# Fitting a helical minibinder to the loops of a CENP-V/GFA domain

A tryptophan, set in a loop beside a proline, offered a broad nonpolar surface in a site otherwise rich in charged side chains. It belonged to the target, a CENP-V/GFA domain-containing protein from Agaricomycetes, of which the sequence below may be a single domain.

Target: MSTQEQEPVITGGCFCGGARYEVRGKPVLSAYCHCTLCQRFNAAAFIHTIHFPASSFKWTTAEDNLQTYVVPTKPWKTRFRCKNCGVAVAGHNGRRDKRSIWGGQLDRETEGGRIKNWDIVKPSAHIFYETRMLDVNDGLSKWAGYEGDSERLG

Starting binder, 83 residues: GKKEERRKLEKKAKYLQLLLQELAKEEKGLQIRIAKLQEEIGAAPSKELKAQLAMAQDFLGEAMEEYGKAAKEYAEVAKKLAQ

The predicted pose of the binder on its target:
């Protein structure tokens, strides 16, 4: 494959703009996650999580506006929140050196429009599906853990 | 002092205990998937299924290696806490 294709740049951030980032390249994983950690931290039935190598991610705003929180039951995981608006903006997995971002916070082409670079970031599966709050009939595969890495449920 | 050093060791021991539990769950899930892939391949071999099996086996090896490292480190921490 060609190695000279321009690397995509994906941007996003919190509600107020005080914590923003960019990621470059292709995600390692993009999925709808139904795990109870995602549900509780994000007050959501599931969340569109997108993982990149940590080296692909950088903050584009001052890092001193970030609150960090180490997850007590999974202490290799860190969550970042904007100190100003309180919104969770990214996570880090210290076991895998991966940065996670959430699809709903990515920049759109226009206000109310579609997410920029959707073809690059769109989910391929539902993961940690056993703790789901609803059945989702969208044609994507369903997995007990990570895609390809656990029991397939559907 | 010694209380601070012990507190750090206890935190590390808890971290490693949680990590070992997580890795054990990952290993179990991969073993189930590998067994199912082997059954499916036995019934109807395919290039795609064999590739999925190889990948799952690689992931299992990585989890087992990480478990071994964490277990050795846990034993070292436990030894220090017993002093």
């Amino acid at each position: 494959m060609s190695t000279q294709e321009q690397e995509p740049v994906i941007t996003g951030g919190c509600f107020c703009g005080g914590a923003r980032y960019e990621v470059r390249g292709k995600p390692v994983l993009s999925a709808y996650c139904h795990c109870t950690l995602c549900q509780r931290f994000n007050a959501a039935a599931f969340i569109h999580t997108i993982h990149f190598p940590a080296s692909s991610f950088k903050w584009t705003t001052a890092e001193d506006n970030l609150q960090t929180y180490v997850v007590p039951t999974k202490p290799w995981k860190t969550r970042f929140r904007c100190k100003n608006c309180g919104v969770a903006v990214a996570g880090h997995n210290g076991r895998r050196d991966k940065r996670s971002i959430w699809g709903g916070q990515l920049d759109r082409e226009t206000e109310g429009g579609r997410i920029k670079n959707w073809d690059i970031v769109k989910p391929s599966a539902h993961i940690f599906y056993e703790t789901r709050m609803l059945d989702v009939n969208d044609g994507l595969s369903k997995w007990a853990g990570y895609e390809g890495d656990s029991e397939r449920l559907g | 002092g010694k209380k601070e050093e012990r507190r750090k060791l206890e935190k590390k021991a808890k971290y490693l205990q949680l990590l070992l539990q997580e890795l054990a769950k990952e290993e179990k899930g991969l073993q189930i998937r590998i067994a199912k892939l082997q059954e499916e391949i036995g019934a109807a071999p395919s290039k795609e299924l064999k590739a999925q099996l190889a990948m799952a086996q690689d992931f299992l090896g990585e989890a087992m290696e990480e478990y071994g490292k964490a277990a050795k480190e846990y034993a070292e921490v436990a030894k220090k806490l017993a002093q």

All structures and outcomes here came from computational prediction rather than measurement, and real binding may differ.

Helix 1 of the binder made most of the starting interface. Its Y15, L18, L19 and E22 gathered around target W76, its E22 and E26 paired with positive target side chains, and its L30 and R33 lay against the loop around target D149. Helix 2 contributed F59 and E66. Each candidate was made from the best design so far and compared with it, and every replacement was in the binder.

## 1. L18W

Binder L18, on helix 1, rested against target P75 and W76. Replacing it with tryptophan was predicted to destabilize the complex. The binder could no longer be placed with confidence, so the new contacts were unknown. The double ring may have been too large for a space that suited leucine.

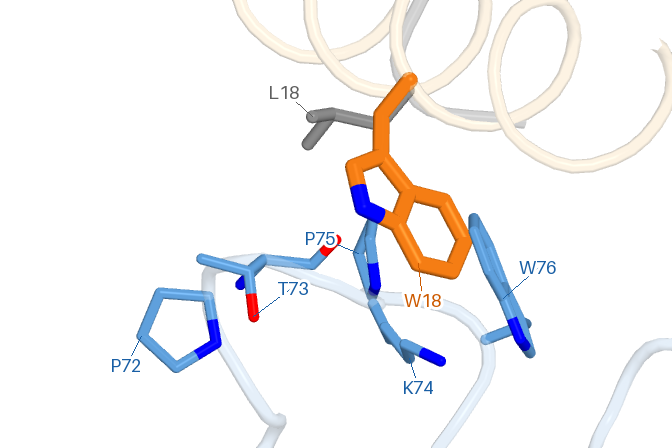
L18W laid onto the earlier pose, with the old side chain gray, the new one orange and target P72, T73, K74, P75 and W76 blue. The close-ups each come from a single predicted structure, whose polar contacts are dashed; some don't hold up in repeat predictions, and the text doesn't count them.

## 2. E66P

Proline replaced E66, a helix 2 glutamate that formed a salt bridge with target R95. The prediction was a less stable complex, with no dependable binding arrangement. Proline has no charge to offer arginine and lacks the backbone NH that helps hold a helix together, and either could have mattered.

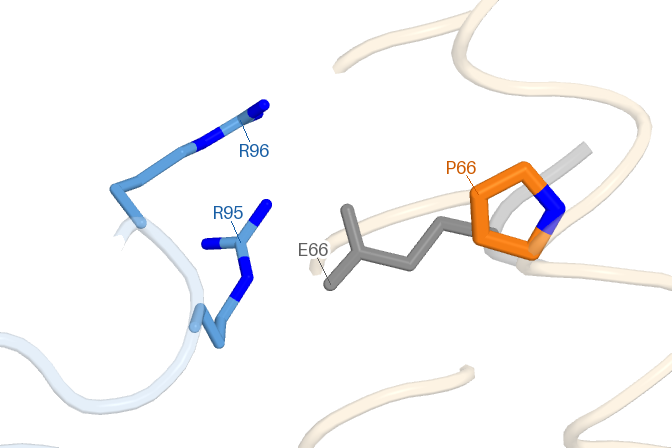
E66P overlaid on the earlier pose beside target R95 and R96.

## 3. F59T/E66W

This candidate changed both F59, which lay against target D149, and E66, the partner of target R95. Together the helix 2 replacements were predicted to destabilize the complex, and the binder's position became uncertain. Losing the salt bridge was a plausible cause, but it could not be separated from adding bulk at 66 or removing it at 59.

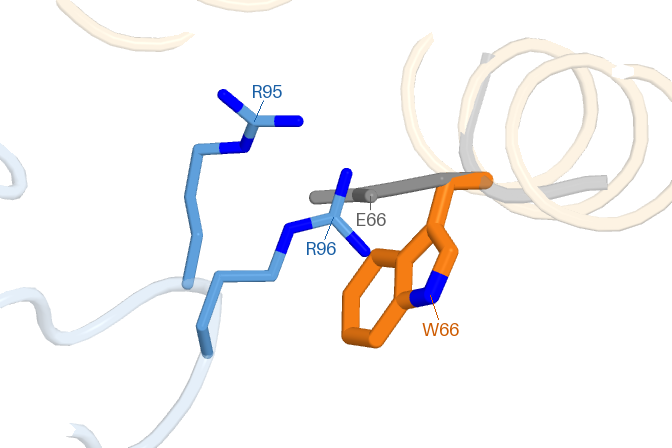
E66W superimposed on the earlier pose near target R95 and R96.

## 4. E66Q

Glutamine kept roughly the shape of E66 while removing the charge that paired with target R95. This was predicted to destabilize the complex, and no reliable placement emerged. Since glutamine suits helices and can still form hydrogen bonds, the result pointed to the negative charge itself as important.

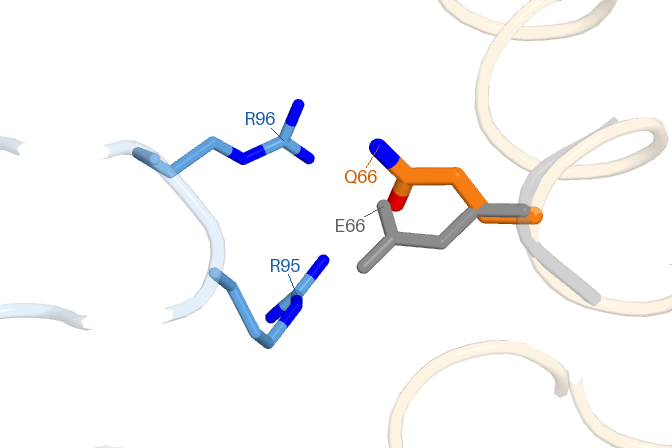
E66Q laid onto the earlier pose with target R95 and R96.

## 5. Y15W

Y15, on helix 1, leaned on target P75 and W76 and was exchanged for tryptophan. The complex was predicted to lose stability, leaving the starting sequence as the best design so far. The new ring's contacts could not be established. As at binder position 18, a larger side chain may have fitted these target rings less well.

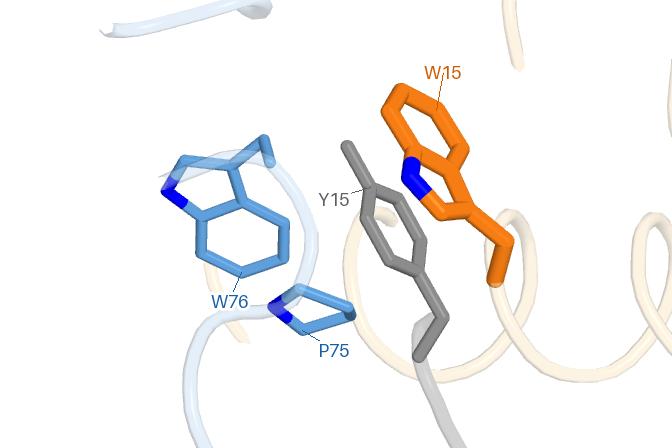
Y15W beside target P75 and W76.

## 6. K36Q

Farther along helix 1, K36 had no consistent contact with the target. Glutamine in its place was predicted to stabilize the complex greatly, and this candidate became the best design so far.

Q36 settled against target E151 and R152 and made a hydrogen bond to the backbone of R152. Binder I32 also gained contact with target E151, while binder R33 came near the like charge of target R152. The neutral amide probably helped by securing the loop's backbone where a lysine might have been repelled by the arginine. A position outside an interface can thus offer a way to extend it.

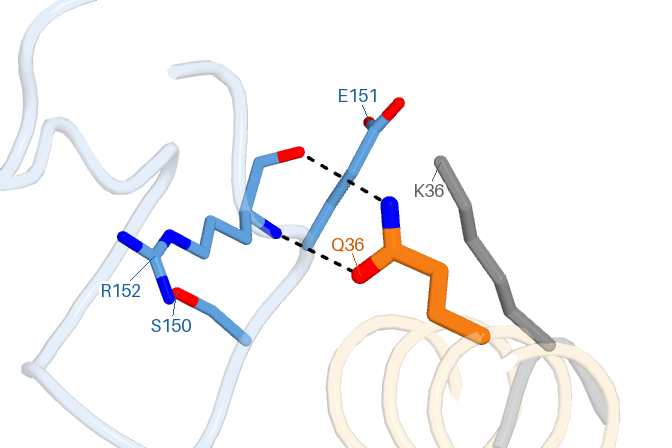
K36Q with target S150, E151 and R152.

## 7. I32V/F59Y

I32, now touching target E151, was shortened to valine, and F59, against target D149, gained a hydroxyl as tyrosine. Predicted stability was essentially unchanged, and neither replacement was kept. V32 and Y59 met the same partners as before, suggesting that these contacts tolerated small changes in shape, although opposing effects could have cancelled.

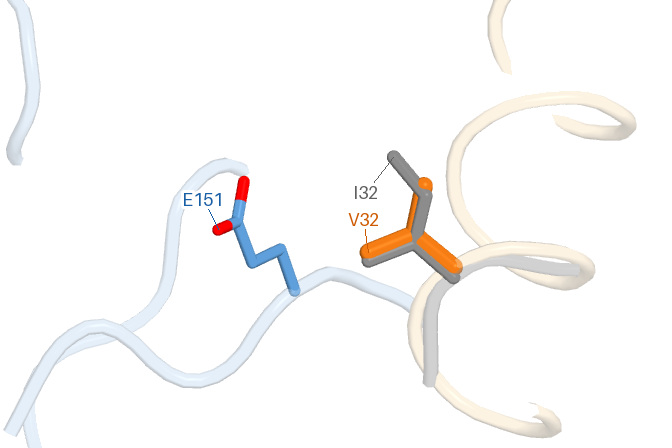
I32V next to target E151.

## 8. L23M/E66D

Methionine replaced L23, a helix 1 residue that only grazed target R95. Aspartate replaced E66, which by now formed salt bridges with target R95 and R96. The pair was predicted to destabilize the complex severely, and the binder had no trustworthy position. Aspartate keeps the charge but is one carbon shorter, so it may have fallen short of the arginines. A contribution from L23M could not be excluded.

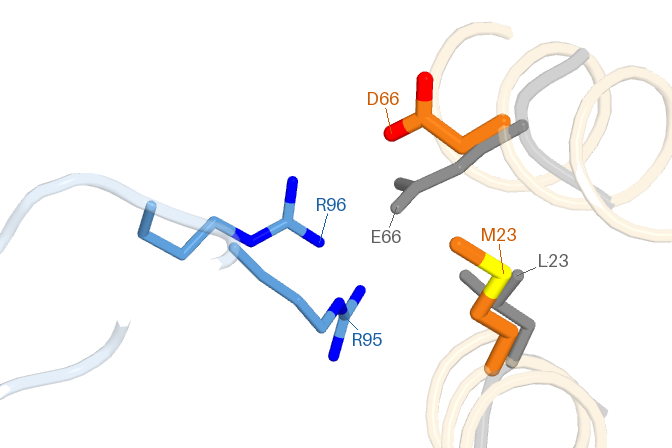
L23M/E66D overlaid on the earlier pose near target R95 and R96.

## 9. K12R/L23I

On helix 1, K12 had no lasting target contact and L23 just brushed target R95. Changing them to arginine and isoleucine was predicted to stabilize the complex, and both were carried forward with K36Q.

The contacts did not explain the gain: R12 still had no regular partner, and I23 remained at the fringe of target R95. Neither replacement was tried alone, so the credit belonged to the pair.

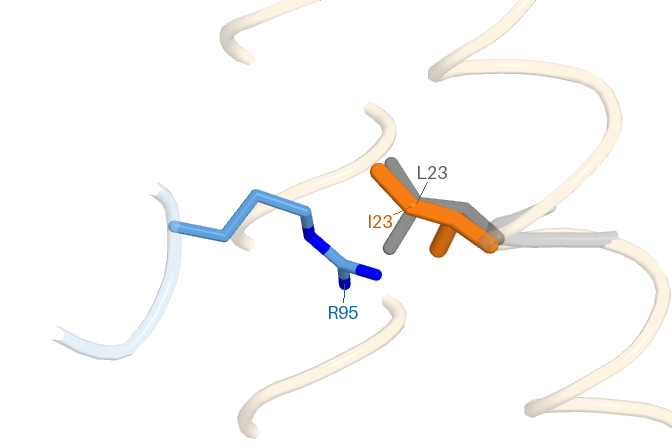
L23I beside target R95.

## 10. E26F

E26 reached from helix 1 to form salt bridges with target R95 and R96. With phenylalanine there, the complex was predicted to be far less stable, and its geometry could not be assigned with confidence. An aromatic ring can stack against arginine, but here it was apparently a poor substitute for an opposite charge.

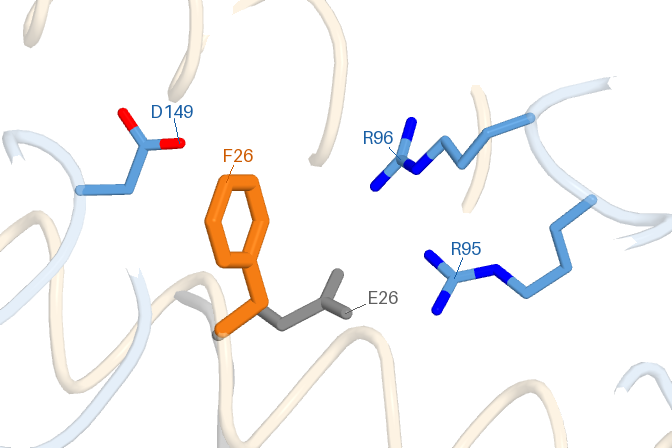
E26F laid onto the earlier pose with target R95, R96 and D149.

## 11. L19Y

Tyrosine took the place of L19, which sat on helix 1 against target W76 and R95. The replacement was predicted to destabilize the complex. Y19 touched the same residues, so no lost partner accounted for the result. Perhaps the longer, flat ring fitted less comfortably than branched leucine.

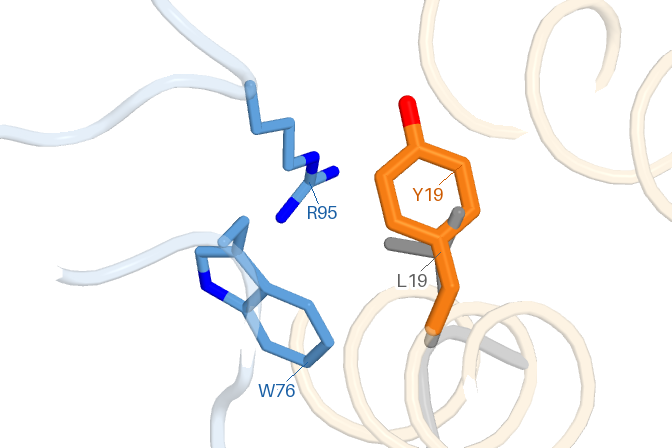
L19Y with target W76 and R95.

## 12. F59K

F59, whose ring lay against target D149, became lysine. This was predicted to stabilize the complex, and F59K joined the replacements in the best design so far.

K59 preserved the packing against target D149 and added a salt bridge to it. Lysine probably suited the spot because its carbon chain could provide contact while its positive tip complemented the acid, something neither phenylalanine nor tyrosine could do.

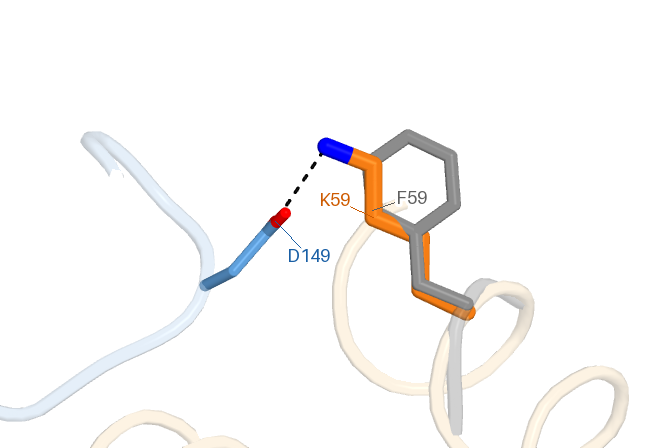
F59K next to target D149.

## 13. K50E

K50, on helix 2, made no persistent contact with the target. Reversing its charge with glutamate left predicted stability about the same, and lysine was retained. E50 found no steady partner either, consistent with a position whose charge mattered little to the interface.

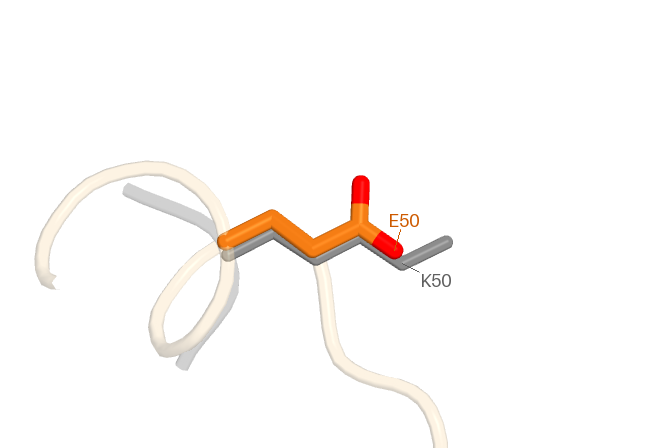
K50E, with no target residue near enough to be drawn.

## 14. I32K

Lysine replaced I32, which rested against target E151. The complex was predicted to be about as stable as before, so isoleucine stayed. K32 still touched target E151 but formed no salt bridge with it. Neighboring opposite charges do not always pair, and the geometry here may have been less suitable than at binder position 59.

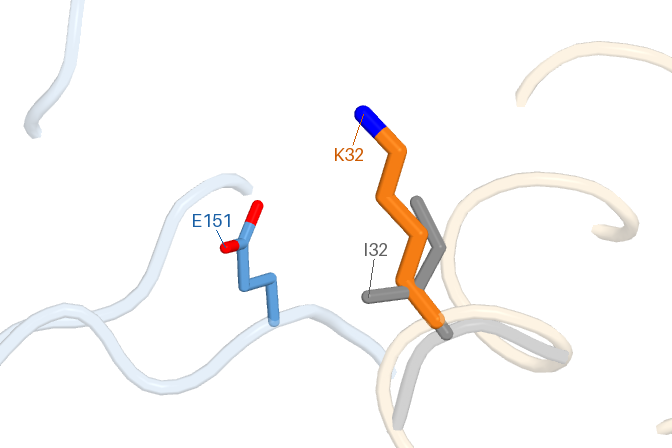
I32K beside target E151.

## 15. K50Y

K50, still without a regular target partner, was changed to tyrosine. The replacement was predicted to destabilize the complex strongly, and no convincing binding arrangement remained. The contacts offered no explanation. Because glutamate had been tolerated, losing the positive charge was an unlikely cause; an indirect effect of the ring on the binder's structure was possible.

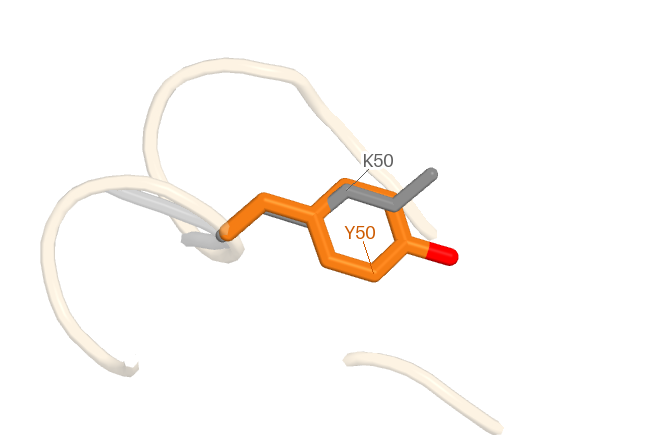
K50Y overlaid on the earlier pose, with no target residue close enough to show.

## 16. Q36R

Arginine replaced Q36, which lay against target E151 and R152 and hydrogen-bonded to the latter's backbone. A large destabilization of the complex was predicted.

R36 only skimmed target E151, and the hydrogen bond was gone. Elsewhere, binder L30, I32 and R33 lost their packing against target D149, E151 and W143, respectively, although R33 picked up contact with D149. Both lysine and arginine had now fared much worse than glutamine, suggesting that a long, positive side chain was unwelcome near target R152.

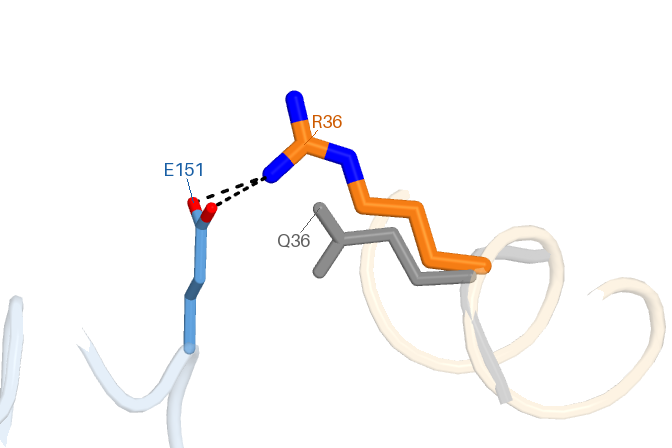
Q36R near target E151, with the old binder laid onto the new pose.

## 17. A44G

A44, in the binder's loop between the helices, had no sustained target contact and was trimmed to glycine. No appreciable change in stability was predicted, and alanine was kept. G44 likewise did not engage the target, and any added flexibility seemed to matter little.

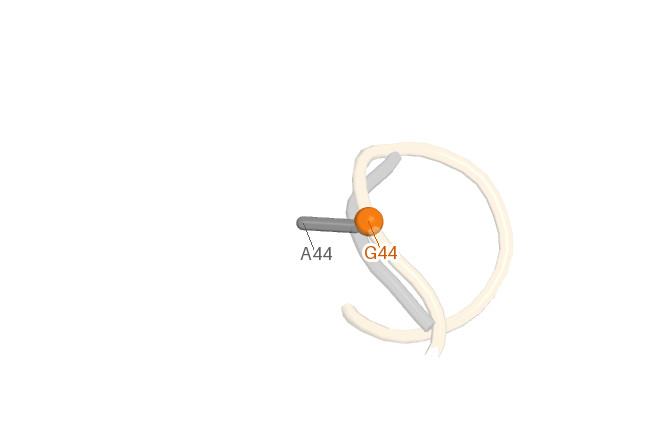
A44G, with no target residue within drawing distance.

## 18. E22L

E22, on helix 1, formed a salt bridge with target K74 and lay against target W76. Leucine at this position was predicted to destabilize the complex sharply, leaving the binder's placement unresolved. Although leucine might suit a neighboring tryptophan, it could not pair with lysine, and that loss was the likely cause.

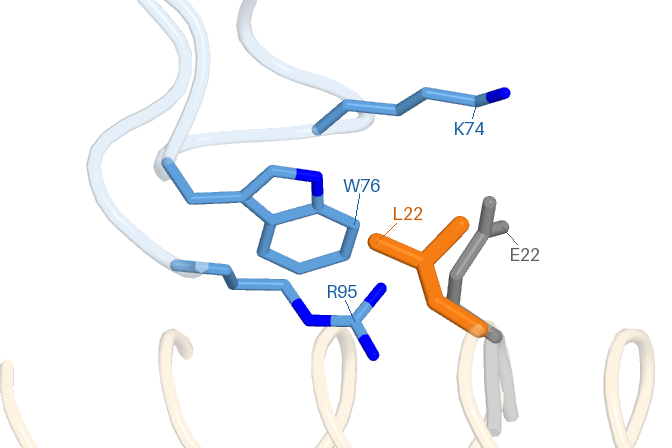
E22L superimposed on the earlier pose with target K74, W76 and R95.

## The best design

Candidate 12, carrying K12R/L23I/K36Q/F59K, was the best overall. It was predicted to form a far more stable complex than the starting design, with a confidently modelled interface.

Final binder: GKKEERRKLEKRAKYLQLLLQEIAKEEKGLQIRIAQLQEEIGAAPSKELKAQLAMAQDKLGEAMEEYGKAAKEYAEVAKKLAQ

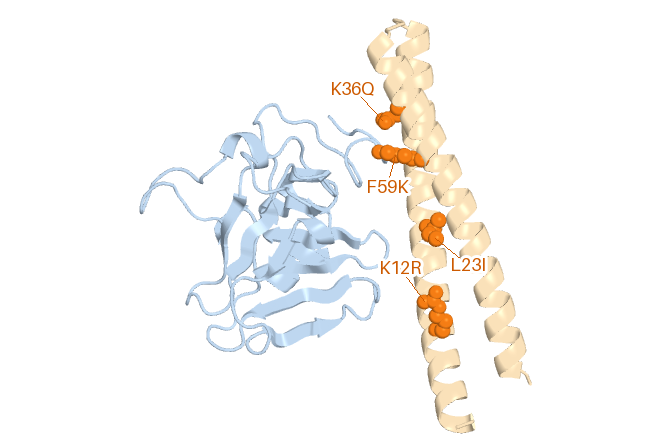
The whole final complex, with the target pale blue, the binder pale orange and side chains that differ from the start as orange spheres.

## What this target wanted from a binder

Around target P75 and W76, the predictions favored binder Y15, L18 and L19 over the larger aromatic residues tried. For the target's positive residues they favored glutamates: binder E22 facing K74, and binder E26 and E66 facing R95 and R96. At position 66, charge appeared important, and possibly reach as well.

Along the target loop from D149 to R152, they favored a positive lysine at binder position 59 and, above all, a neutral glutamine at 36 that could hydrogen-bond to the backbone. Binder L30, I32 and R33 supplied the surrounding contacts, with position 32 tolerating some variety. Binder R12 and I23 were favored together, for no evident structural reason.

The changes to avoid in the binder, by these predictions, were removing the interface glutamates, adding aromatic bulk around target W76, placing a positive residue at 36 and putting tyrosine at 50.